Our target is a CRM domain-containing protein from Amylolactobacillus.

Here is the target sequence: MLNGKQKRYLRSLAMKQRATMQVGKAGITEAVIKQLQNEIEKNELLKISLLQNTVVEPAEVQVEIQATDATIEFVQKIGRNMVFYKRATEPKNRNISAHVGKLK

And here is the starting nanobody, numbered sequentially along its chain: QVQLVESGGGLVQPGRSLRLSCAASGYRGTIAYMAWYRQAPGKQRELVASITILGKTKYADSVKGRFTISRDNGKNTVYLQMNSLKPEDTAVYYCNVVVNKYWGQGTQVTVSS

The predicted pose of the binder on its target:
């Protein structure tokens, strides 16, 4: 569970990143979930863009993602972008989480 | 305008089964989140079961193994199969679609000898 300092750090990183995934008219599909799992494992921080033509509410996106993996944490929503974080299971990918763990 | 039509409640003896249905109309596309809540007199409304568009389910501990949530995406309809009913299951059951946004009026389930 992230504390306030850890969330602020992750938010500052996310401001510098482009969204790497999009949720469109089809909503949350198995393909979207598979892509999310791969990307969040590699990068630990994931920014998703909710396209204007989607009818899926942000809360539903969060519920579906966390139902897939309860260890994924919601960091923030900025406009139509949502940011999620997960500590990678493979040590070689733990670049962000290595710094997050030092913040108290 | 989203409308929810609940059905299937009633009075049954302990050990019997009921199947609740909730059909949503007036929503564009397939509803992603559907759930059943219940509220007994004097108690807070509690989650009974939920199901996401990809079929991930969640159940209250008190109903696991007895209740099954399911959905028909083509009809935007959610079901609750309630088996092995107990007096403790007596409550008004509410359909929720779109995380805490749209609610049915509730259907009474009474389990009594």
């Amino acid at each position: 569970m992230l504390n306030g300092k850890q969330k602020r750090y992750l938010r500052s990183l996310a401001m510098k990143q482009r969204a790497t995934m999009q949720v469109g008219k089809a909503g949350i599909t198995e393909a979207v979930i598979k892509q999310l799992q791969n990307e969040i494992e590699k990068n630990e921080l994931l920014k998703i863009s909710l396209l204007q033509n989607t009818v899926v509410e942000p809360a539903e996106v969060q519920v579906e993602i966390q139902a897939t993996d309860a260890t994924i944490e919601f960091v923030q929503k900025i406009g139509r972008n949502m940011v999620f974080y997960k500590r990678a299971t493979e040590p070689k990918n733990r670049n962000i989480s290595a710094h997050v763990g030092k913040l108290k | 305008q989203v409308q929810l039509v609940e059905s299937g409640g009633g009075l049954v003896q302990p050990g019997r089964s009921l199947r609740l249905s909730c059909a949503a109309s007036g929503y564009r596309g397939t509803i992603a989140y559907m759930a059943w809540y219940r509220q007994a007199p004097g108690k807070q409304r509690e989650l009974v079961a939920s199901i996401t568009i990809l079929g991930k389910t969640k159940y209250a501990d008190s109903v696991k193994g007895r209740f099954t949530i399911s959905r028909d995406n083509g009809k935007n309809t959610v079901y609750l199969q309630m088996n092995s009913l107990k007096p403790e299951d007596t409550a008004v059951y509410y359909c929720n679609v779109v995380v805490n946004k749209y609610w049915g009026q509730g259907t009474q389930v009474t389990v009594s000898s």

Every structure and binding outcome here comes from computation, and none from experiment.

We begin with A32L/V98I, a mutant predicted to lower affinity sharply against the starting design, our current lead. In the lead, the binder's A32 in CDR1 and V98 in CDR3 both rest against the target's E60. With both enlarged, no reliable binding pose emerges. Crowding is plausible, but we cannot say which change is responsible.

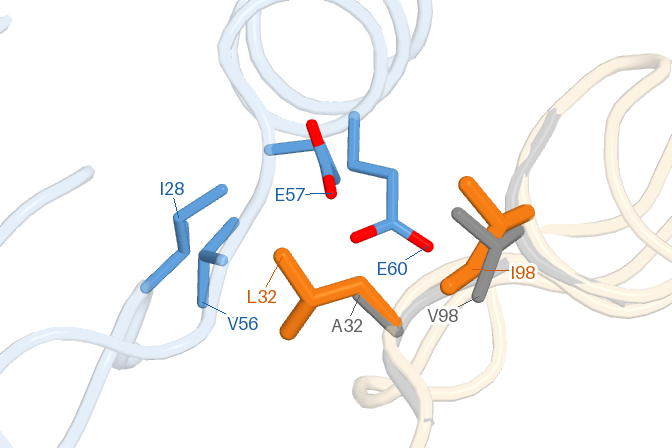
A32L/V98I laid onto the earlier pose near target I28, V56, E57 and E60, with old side chains in gray, new ones in orange and target residues in blue. Here and below, any dashes link polar atoms that lie close in one sampled model; some don't hold up in repeat predictions, and the text doesn't count them.

The L54G/V99I mutant is predicted to be a much weaker binder than the current lead. The binder's L54, in CDR2, lies across target T29, E30, I33 and E64, while V99, in CDR3, meets target A59 and E60. Glycine removes a hydrophobic side chain at one site and isoleucine adds bulk at the other. Either could explain why the mutant finds no convincing pose.

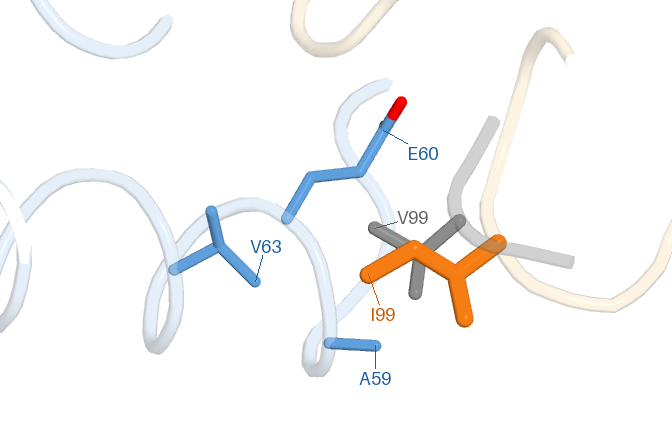
V99I laid onto the earlier pose, with target A59, E60 and V63.

For K56T, the computed result is a loss relative to the current lead. This CDR2 lysine leans on the target's A67, presumably through the hydrocarbon part of its side chain. Threonine may be too short to do that here, though the mutant's placement is too uncertain to tell.

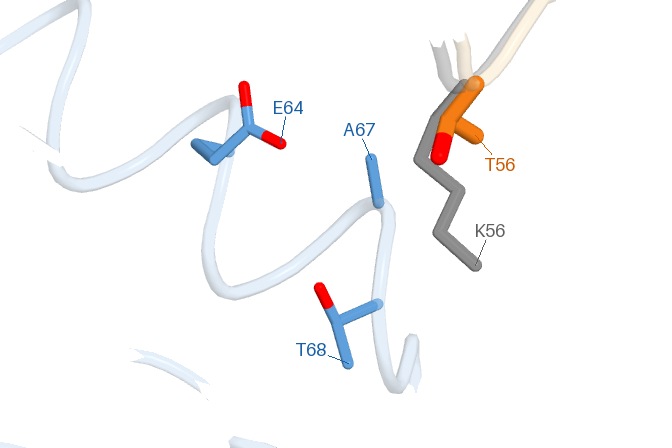
K56T laid onto the earlier pose, with target E64, A67 and T68.

Y33I comes out as strongly affinity-lowering in the predictions. The binder's Y33, in CDR1, sits against target E60 and V63 and makes a backbone hydrogen bond to E60. With isoleucine, we get no dependable pose. Perhaps a branched aliphatic side chain fits this helix surface less well than a flat ring.

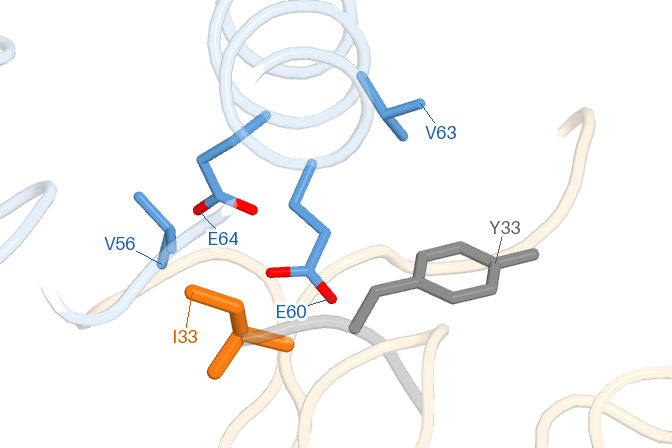
Y33I beside target V56, E60, V63 and E64.

The Y27I mutant is expected to bind far more weakly than the current lead. This CDR1 tyrosine hydrogen-bonds to the backbone of the target's V55. Isoleucine has no polar group to offer, and the model no longer settles on a pose, which suggests that the bond helps position the loop.

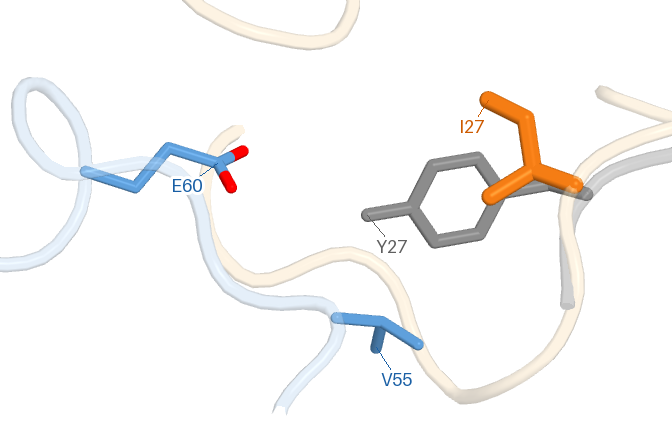
Y27I laid onto the earlier pose, with target V55 and E60.

When we examine T52S, the prediction is a large loss. The binder's T52, in CDR2, both hydrogen-bonds to the target's E64 and nestles against it. Serine keeps the hydroxyl, yet yields no trustworthy pose. So threonine's methyl group probably matters, whether by filling space or by holding the hydroxyl in place.

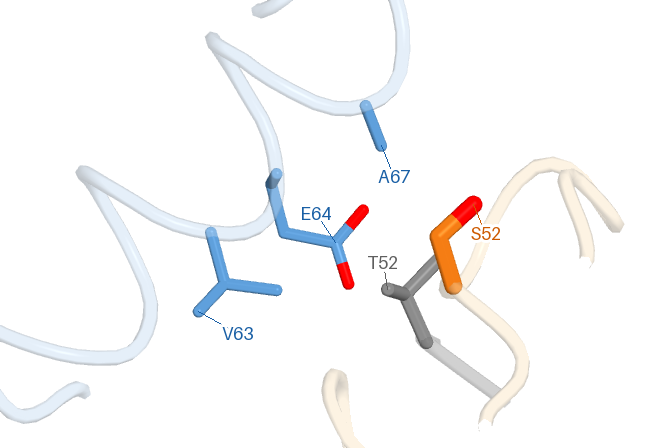
T52S beside target V63, E64 and A67.

K56P is predicted to reduce affinity severely. Again we give up the lysine that touches target A67, and again the complex cannot be placed with confidence. Proline also restricts the backbone and removes its amide hydrogen, so a distorted CDR2 could explain why it fares worse than threonine.

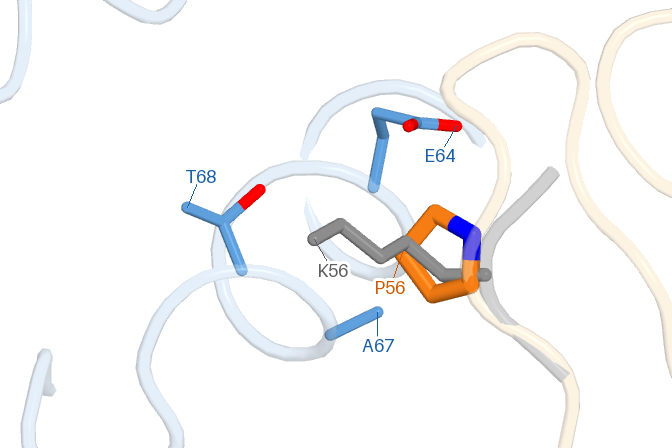
K56P laid onto the earlier pose, with target E64, A67 and T68.

The V98G mutant is predicted to be a stronger binder than the current lead. Valine pressed against target E60, whereas glycine only grazes it. Meanwhile the binder's K101, whose positive charge paired with target E57 in the starting design, now also packs against that glutamate. Removing a side chain may let CDR3 settle more comfortably. We carry V98G forward as the current lead.

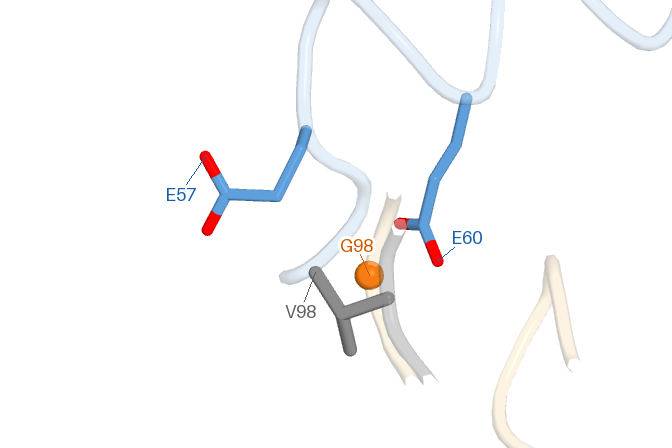
V98G beside target E57 and E60.

For G29W, the modelled result is a loss against this new lead. The CDR1 glycine had no lasting contact with the target, and tryptophan reaches target V55. A large ring on a hydrophobic side chain sounds favorable, so the contacts do not explain this outcome. We keep the lead.

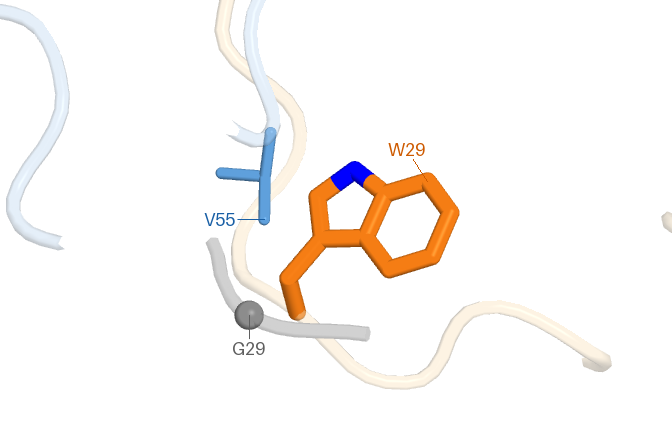
G29W beside target V55.

Y33H is computed to be affinity-lowering. Histidine keeps tyrosine's contact with target V63 but loses both the packing and the backbone hydrogen bond to E60. Elsewhere, the binder's A32 gains contact with target E64, and K56 bonds to the backbone of target A67. But the binder's T52 loses its hydrogen bond to E64, and L54 comes away from target T29 and E64. Those losses seem to outweigh the gains.

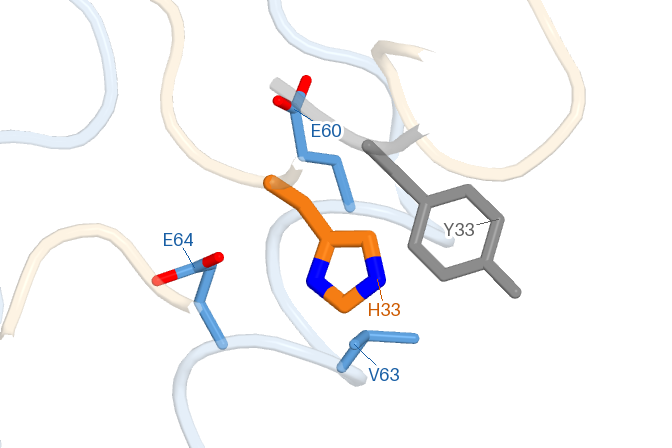
Y33H beside target E60, V63 and E64.

The L54I mutant is expected to be a far weaker binder than the current lead. Here leucine covers target T29, E30, I33 and E64, with a backbone hydrogen bond to E64. Isoleucine retains only I33 and picks up T68, and the binder's T52 loses its bond to E64. New packing by binder Y27 on target V55, and by binder A32 and I53 on E64, apparently cannot compensate. These side chains are isomers, so shape seems to count as well as hydrophobicity.

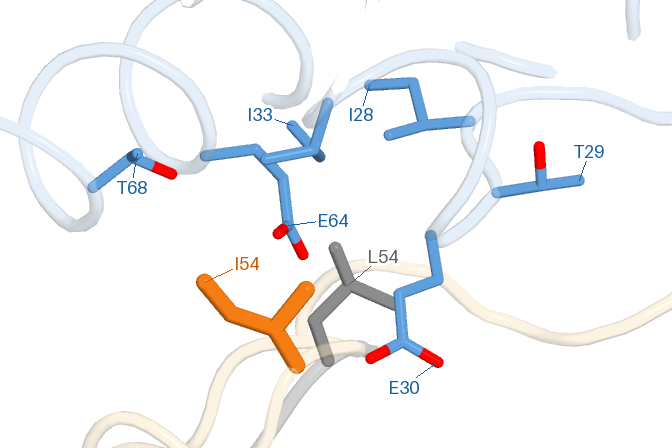
L54I beside target I28, T29, E30, I33, E64 and T68.

With I53R, we find a predicted loss. This CDR2 isoleucine makes a backbone hydrogen bond to target E64. Arginine instead forms a salt bridge with E64 and bonds to the backbone of target A26, while binder A32 and V99 gain packing on target E64 and V63, respectively. However, the binder's Y33 lets go of E60, and T52 loses its bond to E64. An attractive charge pair may not be worth disturbing its neighbors.

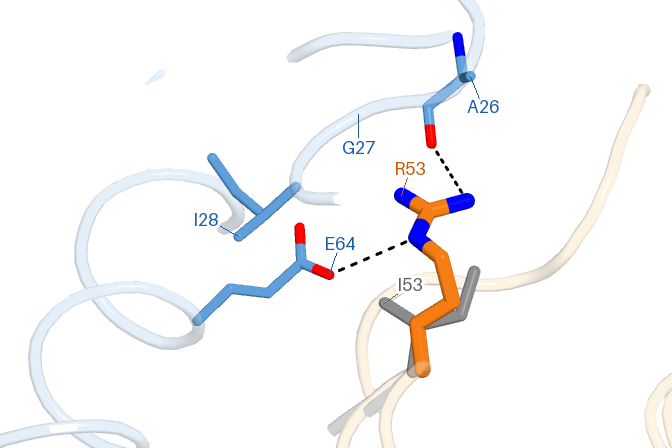
I53R beside target A26, G27, I28 and E64.

L54R is predicted to be strongly affinity-lowering. You might expect arginine to suit target E30 and E64, but leucine's patch also includes the hydrophobic I33, and no credible pose appears. Together with the isoleucine result, this suggests a site that favors leucine's particular fit.

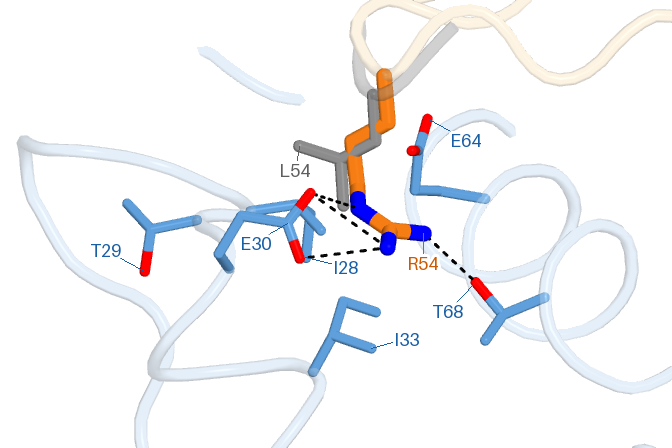
L54R beside target I28, T29, E30, I33, E64 and T68.

The G29W/Y33H mutant is predicted to bind more strongly than the current lead. Remember that each change was a loss on its own. Together, they shift the pose. Tryptophan, where glycine made no steady contact, now lies on target A26 as well as V55. Histidine keeps V63, and the backbone hydrogen bond at this position moves from target E60 to E64.

The binder's T30 now pairs backbone to backbone with target A26 and touches T29, and binder A32 leaves E60 and gains target I28. The price is the bond from binder T52 to E64 and the contact of binder L54 with T29. The likely explanation is that the two changes jointly favor a pose in which CDR1 engages the target loop around A26. This becomes the current lead.

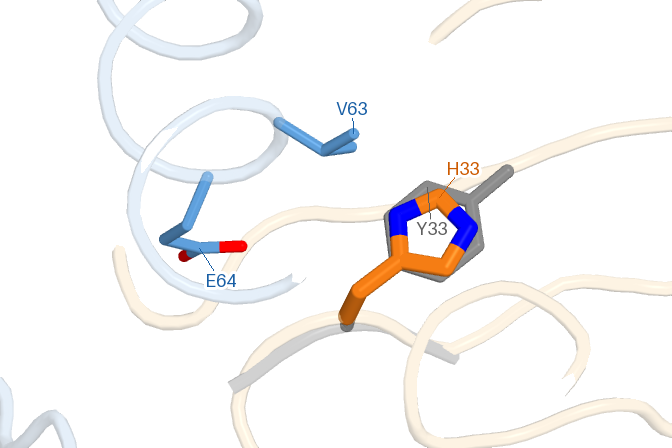
Y33H beside target V63 and E64, with the old binder laid onto the new pose.

For A32G/G98F, the computed outcome is a large loss. The binder's A32 now fits against target I28 and E64, while G98 hardly reaches E60. The mutant strips a methyl group from the first site and puts a bulky ring at the second, and no reliable pose remains. Lost packing and crowding are both plausible, and we cannot separate them.

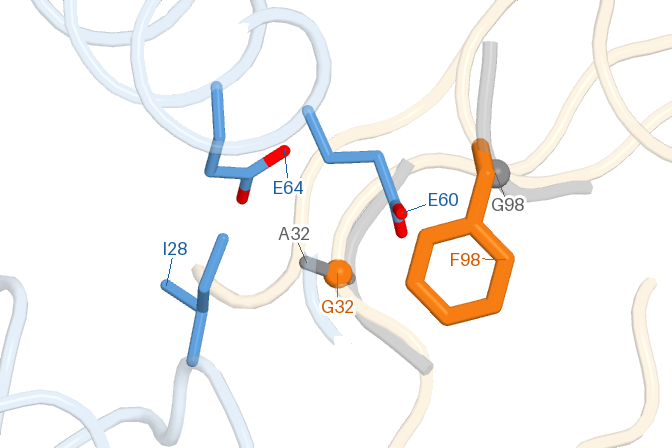
A32G/G98F laid onto the earlier pose, with target I28, E60 and E64.

R28T is predicted to enhance affinity. At this CDR1 position, arginine and threonine alike only brush the target's K25, and elsewhere the binder's K101 stops packing against target E57. The contacts offer no clear explanation, although removing a positive charge near a lysine might help. R28T joins the current lead.

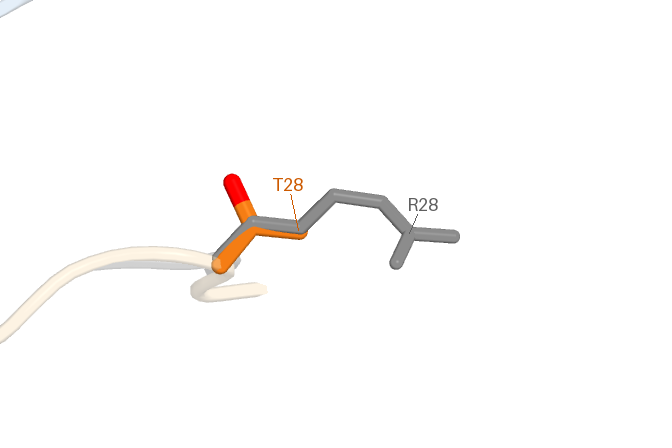
R28T, with no target residue close enough to be drawn.

The K56T mutant, made on this lead, is predicted to bind about as well as the lead does. Lysine now rests on target T68 and hydrogen-bonds to its backbone. Threonine only skims A67 and T68, and the binder's T30 loses a hydrogen bond to target A26 and its packing on I28. The contacts do not explain why this costs so little. Since the same change hurt the starting design, its effect seems to depend on the surrounding pose. We keep the lysine.

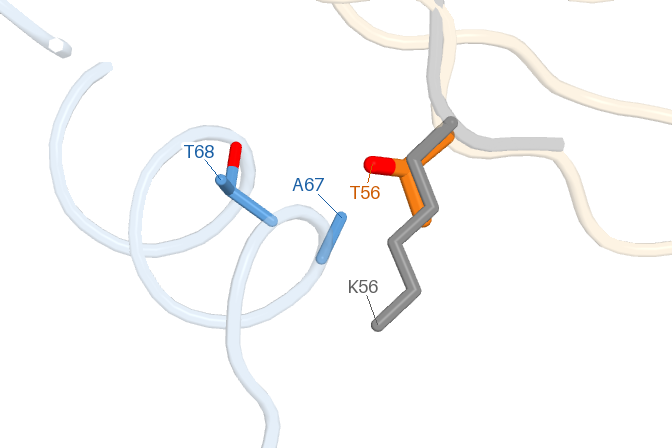
K56T beside target A67 and T68.

The best design overall therefore carries R28T/G29W/Y33H/V98G. It is predicted to bind far better than the starting nanobody, with a confidently modelled interface.

Here is its sequence: QVQLVESGGGLVQPGRSLRLSCAASGYTWTIAHMAWYRQAPGKQRELVASITILGKTKYADSVKGRFTISRDNGKNTVYLQMNSLKPEDTAVYYCNVGVNKYWGQGTQVTVSS

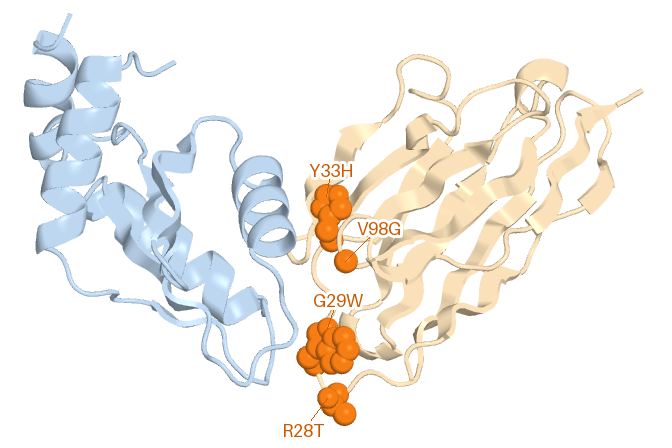
The whole final complex, with the target in pale blue, the binder in pale orange and side chains that differ from the start as orange spheres.

So what does this target want? The predictions favor a binder that grips the helix running through target E60, V63 and E64 while also engaging the loop around A26. In the binder's CDR1, that means the large ring of W29 on target A26 and V55, introduced together with H33, whose smaller polar ring meets V63 at a position that hydrogen-bonds to E64. Between them, binder T30 bonds to the backbone of A26, and the small A32 fits against I28 and E64. Threonine is preferred to arginine at binder position 28.

In CDR2, the predictions favor branched, uncharged side chains of particular shapes: T52 against target E64 and A67, I53 across T29, E30, I33 and E64, and L54 on E30, I33 and K34. Binder position 56 accepts lysine or threonine in the final design. In CDR3, they favor glycine at 98, with V99 resting on target E60 and V63, and the positive K101 pairing with E60 and bonding to the backbone of V55.

On the evidence of the earlier poses, they disfavor isoleucine at binder positions 27, 33 or 54, serine at 52, proline at 56, and arginine at 53 or 54, even with glutamates nearby. Bulk at 98 is suspect, though it was only tried alongside changes at 32. Above all, the predictions favor side chains that fit together in one pose, since an added contact can cost its neighbors theirs.